Fitting a nanobody to a helical surface of ribonuclease VapC

A surface that mixes greasy and charged groups poses a chemical problem: a binder must cover the nonpolar patches while finding partners for the polar groups it takes out of water. The bacterial ribonuclease VapC presents such a site, with leucine, alanine and tryptophan on helices alongside arginine and glutamine, and acidic residues in nearby loops. The binder is a nanobody of 122 residues. All structures and outcomes described here are computed, and none has been measured in an experiment.

Target sequence: MLVLADTTVLIDYLRNAPSAERLERLLVRGDVVCTTAINIEEIVRGLRSAERGVATRLVAGLVIVPLGAREGWQAGAWRSHFGARGTTLSQAHCLIAAAALSADALLATGNPKDFPMTEIVVEHWPVGR

Starting nanobody: EVQLQASGGGFVQPGGSLRLSCAASGSLSSIFAVGWFRQAPGKEREFVSAILTGPSGRSYYADSVKGRFTISRDNSKNTVYLQMNSLRAEDTATYYCAPSVYIGGEFIAFYWGQGTQVTVSS

Structure prediction before any mutation:
Amino acid sequence: MLVLADTTVLIDYLRNAPSAERLERLLVRGDVVCTTAINIEEIVRGLRSAERGVATRLVAGLVIVPLGAREGWQAGAWRSHFGARGTTLSQAHCLIAAAALSADALLATGNPKDFPMTEIVVEHWPVGR
Amino acid sequence: EVQLQASGGGFVQPGGSLRLSCAASGSLSSIFAVGWFRQAPGKEREFVSAILTGPSGRSYYADSVKGRFTISRDNSKNTVYLQMNSLRAEDTATYYCAPSVYIGGEFIAFYWGQGTQVTVSS
């Protein structure tokens, strides 16, 4: 099973919060956990000095799903589709979702409302503060 | 812009097989999905099958062809194939392949090239 961990889940891991044990079990079990460059940027933007070592080790264990032209086409199509129907989605969320679809990954997130597209499987992982 | 060209159509008896090819003018990595669509005379164009070009290579099928058609890709040749087995008269149509995205539970084609004719008849 391939799981794409969203920023909220990865931050929980770094801070030993509610979803951290769940992610750890996947890693020990040998499930492949992936993420994107966007998620890494979001982590690094808010990274505490004490977290640098753990973050480096975490990212080294993740598979990075590339964001290329194909993901751009899909993300743009979703953003346009939802926007035409009154729902504004962020560029980042649409690109993360496109990576999940492209990789056929389950998207694990603390904020499932950010990912309303039904073409991907979104799983709510409750996260801490 | 990547151009997709469908080929491999022909005449076949019911129960027979054909393999269609969709050759891309450039890398498949520049489009999200390759969708196969078909149009019979007097009918609307309908979805047949699609394959994602990303790491998973996930495939999708219309209910009417599930179990009989198999979509695949060969990245080294920038080509997608549609293997059509157990063909029926109802499969008679012009078949098109197109760069596509997956929205609202449907594959949406960006544009249409020329199709390839498949005729299933005794």

Residues are numbered sequentially along each chain, not by an antibody scheme. In the starting model, the nanobody's first binding loop, CDR1, lays Phe32 against target Arg70, Gln74, Leu101 and Ser102. CDR2 runs from target Arg70 to Asp104, while CDR3 covers target Trp73, Gln74, Ala77 and His81 and reaches Glu119. A script chooses the substitutions, all in the nanobody. Each candidate is made from and compared with the current lead, initially the starting design.

The first candidate, p.Phe32Met + p.Leu52Tyr, ranks far worse. Both original side chains rest on target Leu101, and the variant has no reliable modelled pose. Exchanging a flat ring for a flexible chain while enlarging the leucine may spoil their shared packing, but the two effects cannot be separated.

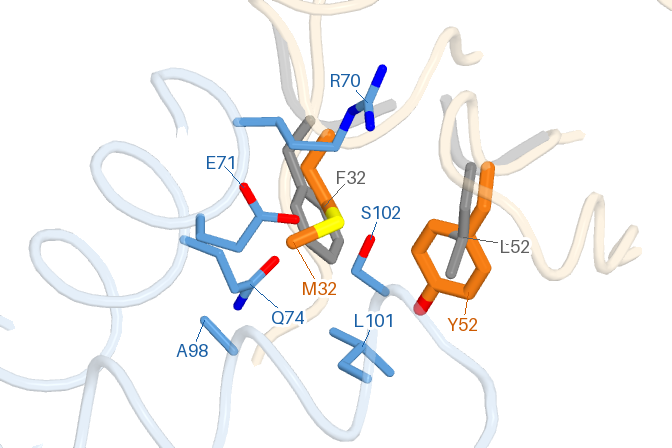
The p.Phe32Met + p.Leu52Tyr substitutions near target Arg70, Gln74, Leu101 and Ser102, with old side chains gray, new ones orange and target residues blue. These views use one predicted model apiece and draw its polar contacts as dashes; a bond that most other predictions lack is treated as absent in the text.

The combination p.Ser29Asp + p.Ser30Asp + p.Arg58Lys is predicted to strengthen binding. In CDR1, Ser29 only grazes target Ala69 and Arg70, whereas Asp29 forms a salt bridge with that arginine. Asp30 keeps the backbone hydrogen bond to target Trp73. In CDR2, Lys58 preserves the salt bridge to target Asp104 and also packs against it. Binder Pro55 gains contact with target Ala103, while binder Thr53 loses its side-chain hydrogen bond to Arg70. The new charge pair is a plausible source of the gain, though no substitution is tested alone. This candidate becomes the current lead.

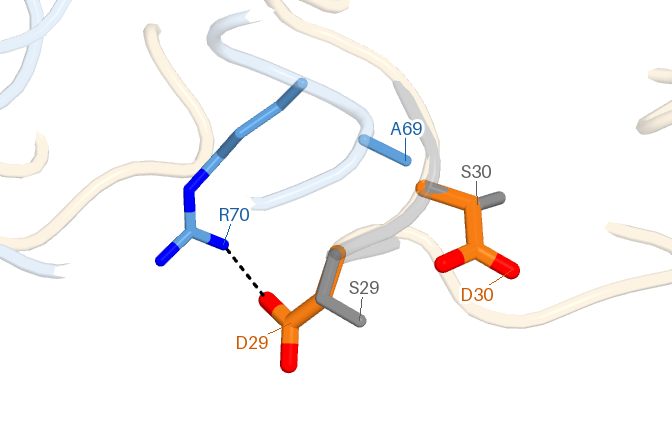
The p.Ser29Asp and p.Ser30Asp substitutions beside target Ala69 and Arg70.

With p.Ile31Thr + p.Thr53Pro + p.Tyr111Arg, the design ranks far worse and yields no dependable pose. Binder Ile31 only brushes target Arg70 and Tyr111 has no steady contact, but the Thr53 backbone hydrogen-bonds to that arginine. Proline restricts backbone geometry and could disturb this bond, although either accompanying change may contribute.

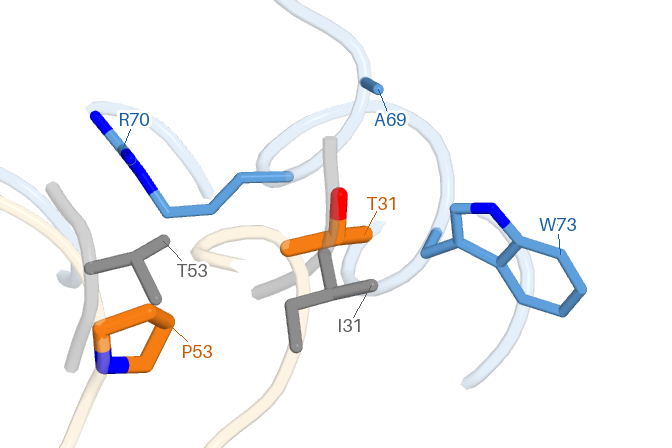
The p.Ile31Thr and p.Thr53Pro substitutions near target Ala69, Arg70 and Trp73.

On its own, p.Thr53His is expected to give a much weaker binder. His53 loses the backbone hydrogen bond and scarcely meets target Arg70, and a new bond from the binder's Asp29 backbone to Arg70 does not compensate. Threonine's particular shape may help present the CDR2 backbone to the arginine.

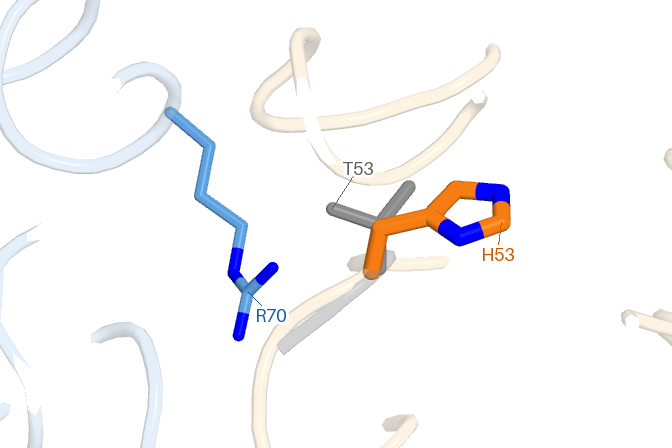
The p.Thr53His substitution next to target Arg70.

The candidate p.Asp30Trp + p.Thr53Asp + p.Phe110Ile ranks worse. Trp30 packs against target Trp73 in place of the backbone hydrogen bond. Ile110 in CDR3 still touches that tryptophan, but binder Val101 no longer does. Asp53, despite its complementary charge, loses the backbone bond to target Arg70 and makes almost no contact with it. Opposite charges need suitable geometry to pair, and the lost hydrogen bonds may explain the decline.

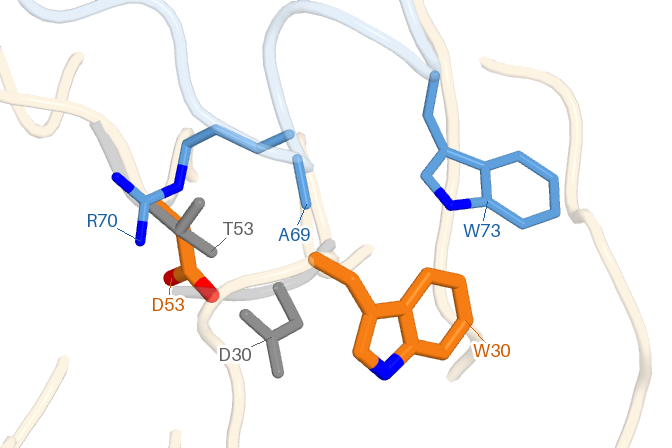
The p.Asp30Trp and p.Thr53Asp substitutions near target Ala69, Arg70 and Trp73.

Next, p.Phe32Tyr + p.Lys58Arg + p.Gly105Val is predicted to weaken binding greatly, leaving no trustworthy pose. Arg58 already pairs with target Asp104 in the starting design, so the other changes are likelier causes. Tyrosine adds a hydroxyl to the ring lying against target Leu101, and valine puts a branched side chain where the Gly105 backbone bonds to target Glu119.

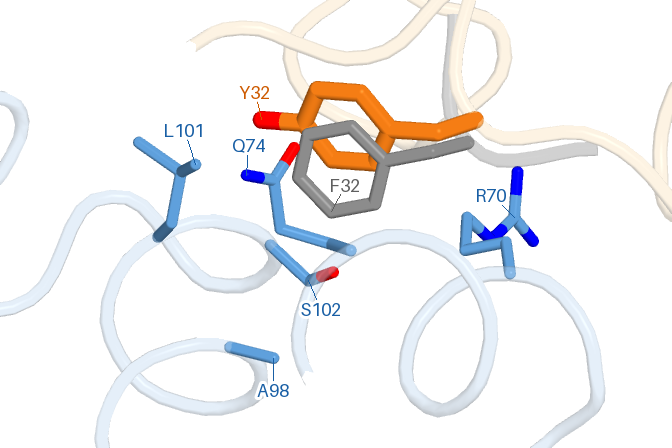
The p.Phe32Tyr substitution among target Arg70, Gln74, Ala98, Leu101 and Ser102.

The single substitution p.Gly54Gln ranks far worse. Gly54 in CDR2 makes only glancing contact with target Arg70 and Ser102, yet its replacement leaves the complex without a convincing pose. Glycine may be needed for its small size or for the backbone angles it permits.

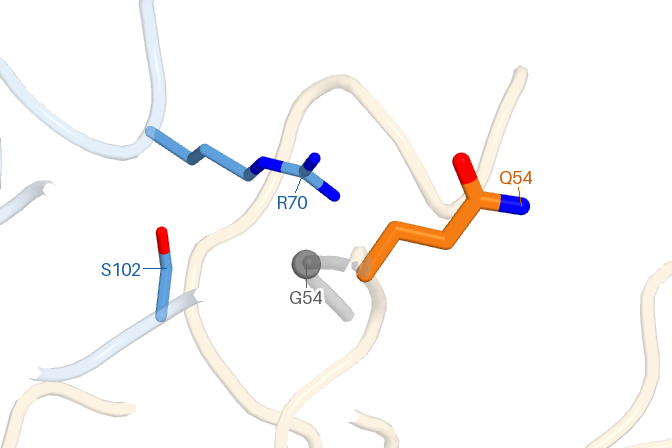
The p.Gly54Gln substitution near target Arg70 and Ser102.

A stronger binder is expected from p.Ile103Val + p.Gly104Ala. In CDR3, Val103 packs against target Ala77, Trp78 and His81 just as isoleucine does in the lead, and Ala104 keeps the backbone hydrogen bond to target Glu119. The unchanged contacts do not explain the gain, though valine might fit more comfortably or alanine might stiffen the loop. Both substitutions pass into the current lead.

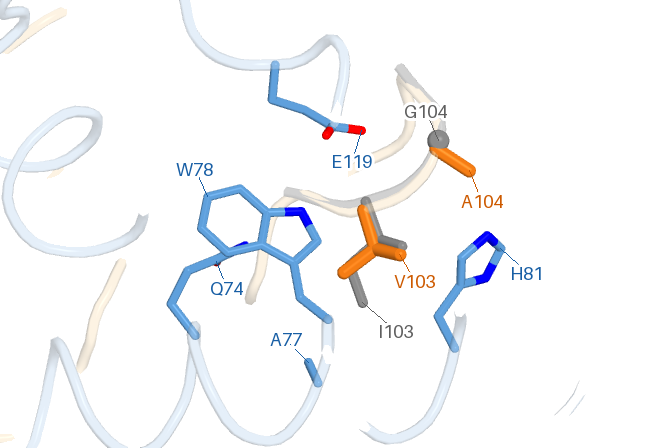
The p.Ile103Val + p.Gly104Ala substitutions near target Ala77, Trp78, His81 and Glu119.

The pair p.Phe32Trp + p.Ala104Thr ranks far worse, and no pose can be assigned with confidence. Tryptophan may be too large for the space between target Arg70, Gln74, Leu101 and Ser102, or branched threonine may disturb the backbone facing target Glu119.

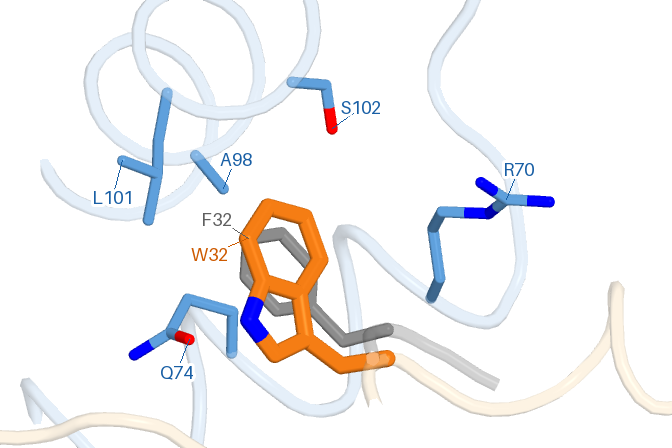
The p.Phe32Trp substitution among target Arg70, Gln74, Ala98, Leu101 and Ser102.

Much weaker binding is predicted for p.Phe32Leu + p.Val103Ile. Ile103 retains the contacts with target Ala77, Trp78 and His81. Leu32 still reaches target Gln74 and Leu101 but loses Arg70 and Ser102. Around target Arg70, binder Asp29 gains packing and Thr53 regains a hydrogen bond, while the binder's framework Arg73 brings a like charge close. Since earlier leads accommodate Ile103, the missing ring is the likelier cause.

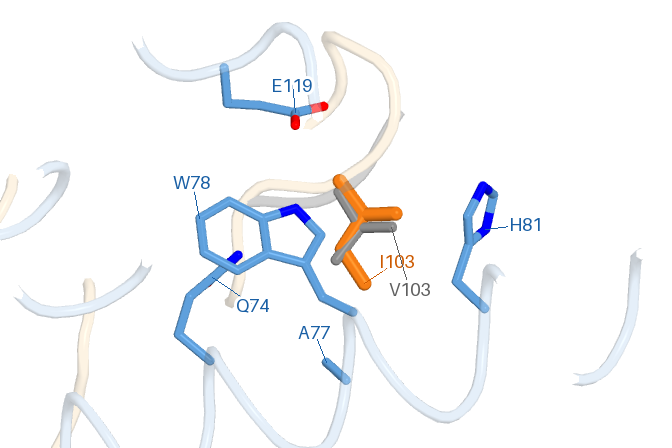
The p.Val103Ile substitution near target Ala77, Trp78 and His81.

By itself, p.Phe110Asp ranks better. Binder Phe110 packs against target Trp73, whereas Asp110 has no steady contact with the target. Losing a contact does not explain an improvement, so the benefit may come from CDR3 conformation or longer-range electrostatics. The aspartate joins the current lead.

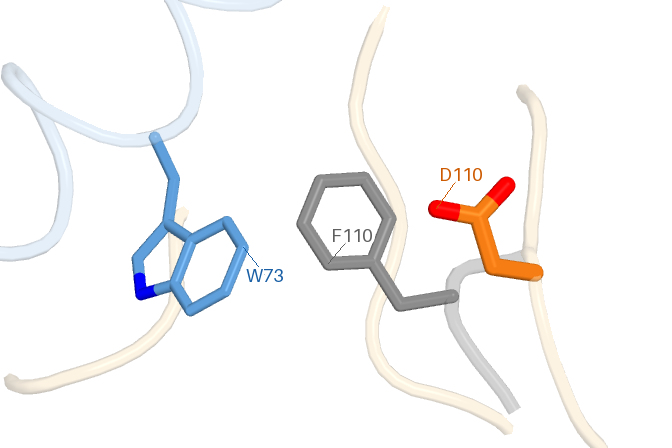
The p.Phe110Asp substitution near target Trp73.

The substitution p.Leu52Phe is predicted to weaken binding. Phe52 still packs against target Leu101, and binder Asp29 gains packing on target Arg70. However, binder Asp30 loses its backbone bond to target Trp73, and binder Lys58 no longer packs against target Asp104. The larger ring seems to shift the nanobody at some cost to both loops.

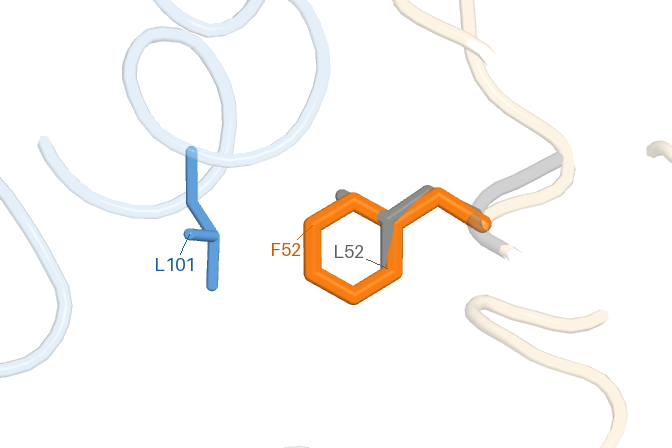
The p.Leu52Phe substitution against target Leu101.

With p.Gly105Ser, the ranking is essentially unchanged. Serine makes the same backbone hydrogen bond to target Glu119, suggesting room for a small side chain but no benefit from it. The current lead keeps glycine.

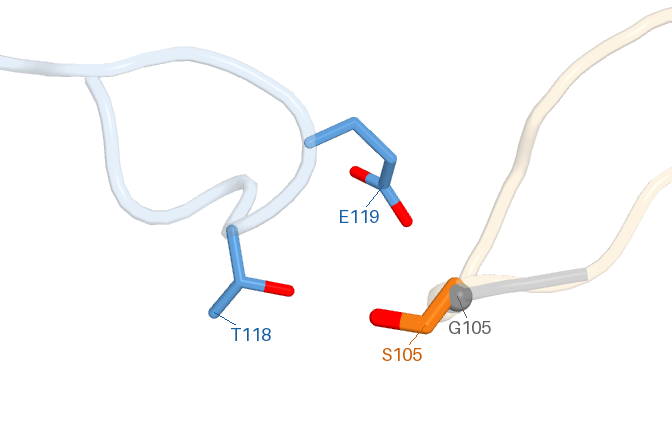
The p.Gly105Ser substitution beside target Thr118 and Glu119.

The candidate p.Gly54Val is expected to be a much weaker binder. Val54 packs against target Arg70 and Ser102, which glycine hardly reaches, but its neighbors pay for this. Binder Pro55 loses contact with target Ser102, and binder Ser56 loses both its backbone-to-backbone bond with Ser102 and its packing on target Ala103. Together with the glutamine result, this suggests that a side chain here keeps CDR2 from seating properly.

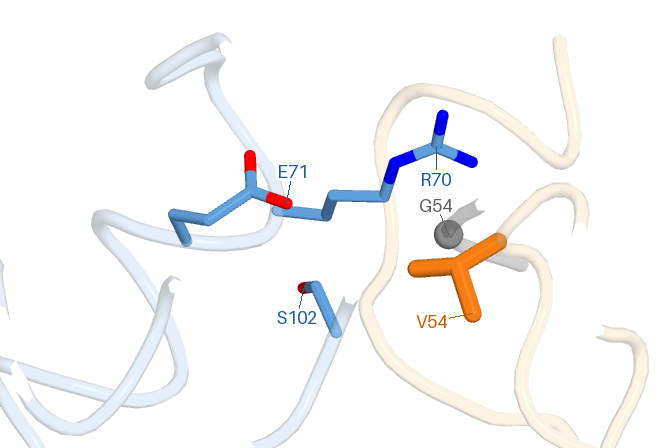
The p.Gly54Val substitution near target Arg70, Glu71 and Ser102.

Combining p.Phe32Leu + p.Tyr102His gives a design that ranks far worse. Leu32 again loses target Arg70 and Ser102. In CDR3, His102 keeps the backbone bond to target Gln74 and the packing on Glu119, but no longer reaches target Leu101. Binder Asp30 trades its bond to target Trp73 for packing on Ala69, and binder Asp29 and Thr53 gain contacts with target Arg70. Shrinking both aromatic residues probably leaves the nonpolar patch poorly covered.

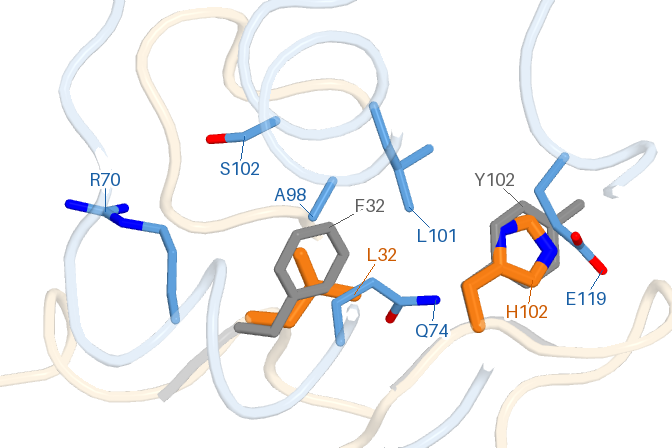
The p.Phe32Leu + p.Tyr102His substitutions near target Arg70, Gln74, Leu101, Ser102 and Glu119.

For p.Leu52Met + p.Val103Gln + p.Gly105Ser, binding is predicted to weaken sharply, and the pose is uncertain. Ser105 alone is neutral, which points toward the other changes. Methionine alters the shape presented to target Leu101, and glutamine brings a polar amide to the spot where valine packs on target Ala77, Trp78 and His81.

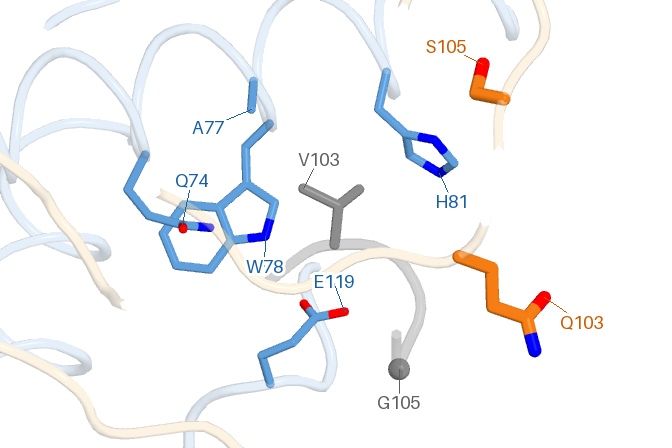
The p.Val103Gln and p.Gly105Ser substitutions near target Ala77, Trp78, His81 and Glu119, with the variant overlaid on the lead's pose.

The candidate p.Asp30Thr + p.Thr53Trp + p.Pro55Asn ranks far worse. Thr30 packs on target Trp73 without the backbone bond, and Trp53 loses its bond to target Arg70. Asn55 exchanges packing on target Ser102 for backbone hydrogen bonds and still touches Ala103. The backbones of binder Leu28, Asp29 and Ile31 now bond to Arg70, but the Asp29 salt bridge is gone. The new bonds apparently cannot replace the original arrangement around the arginine.

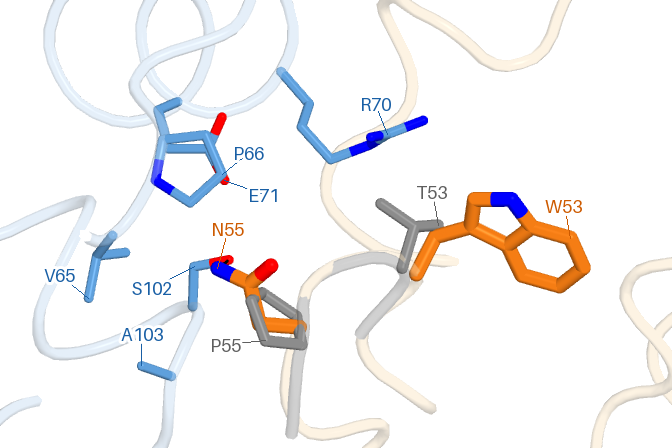
The p.Thr53Trp and p.Pro55Asn substitutions near target Arg70, Glu71, Ser102 and Ala103.

The best design overall is therefore the lead carrying p.Ser29Asp + p.Ser30Asp + p.Arg58Lys + p.Ile103Val + p.Gly104Ala + p.Phe110Asp. It ranks far better than the starting nanobody and has a confidently modelled interface, although binder Arg73 lies near the like charge of target Arg70.

Final nanobody: EVQLQASGGGFVQPGGSLRLSCAASGSLDDIFAVGWFRQAPGKEREFVSAILTGPSGKSYYADSVKGRFTISRDNSKNTVYLQMNSLRAEDTATYYCAPSVYVAGEFIADYWGQGTQVTVSS

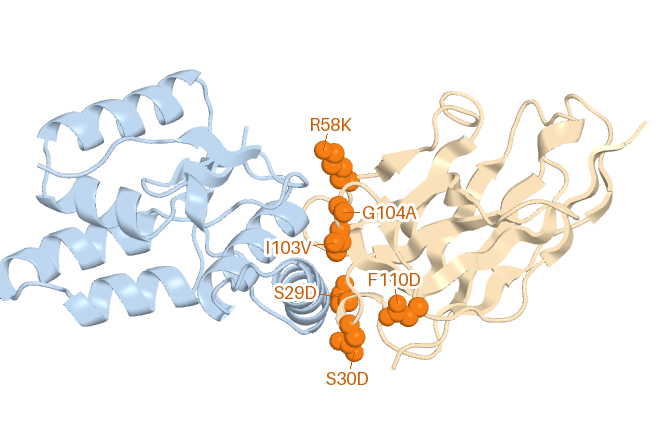
The final complex, with the target pale blue, the nanobody pale orange and side chains that differ from the start shown as orange spheres.

Against this site, the predictions favor a closely fitted nonpolar center, with binder Phe32, Leu52 and Tyr102 gathered around target Leu101. Every candidate replacing Phe32 ranks far worse, though each carries other changes too. Binder Val101 covers target Trp73, Gln74 and Ala77, and a compact hydrophobic residue such as binder Val103 suits target Ala77, Trp78 and His81.

Around that center, the predictions favor an acid at binder position 29 for target Arg70 and a base at binder position 58 for target Asp104. They also favor preserving backbone hydrogen bonds: binder Asp30 to target Trp73, binder Thr53 to target Arg70, binder Ser56 to target Ser102, and small residues at binder positions 104 and 105 to target Glu119. At binder position 110, aspartate is preferred to phenylalanine despite making no steady contact. The changes to avoid are adding a side chain at binder position 54, replacing Thr53, enlarging Leu52, and gaining new contacts at the expense of those that hold the loops against the target.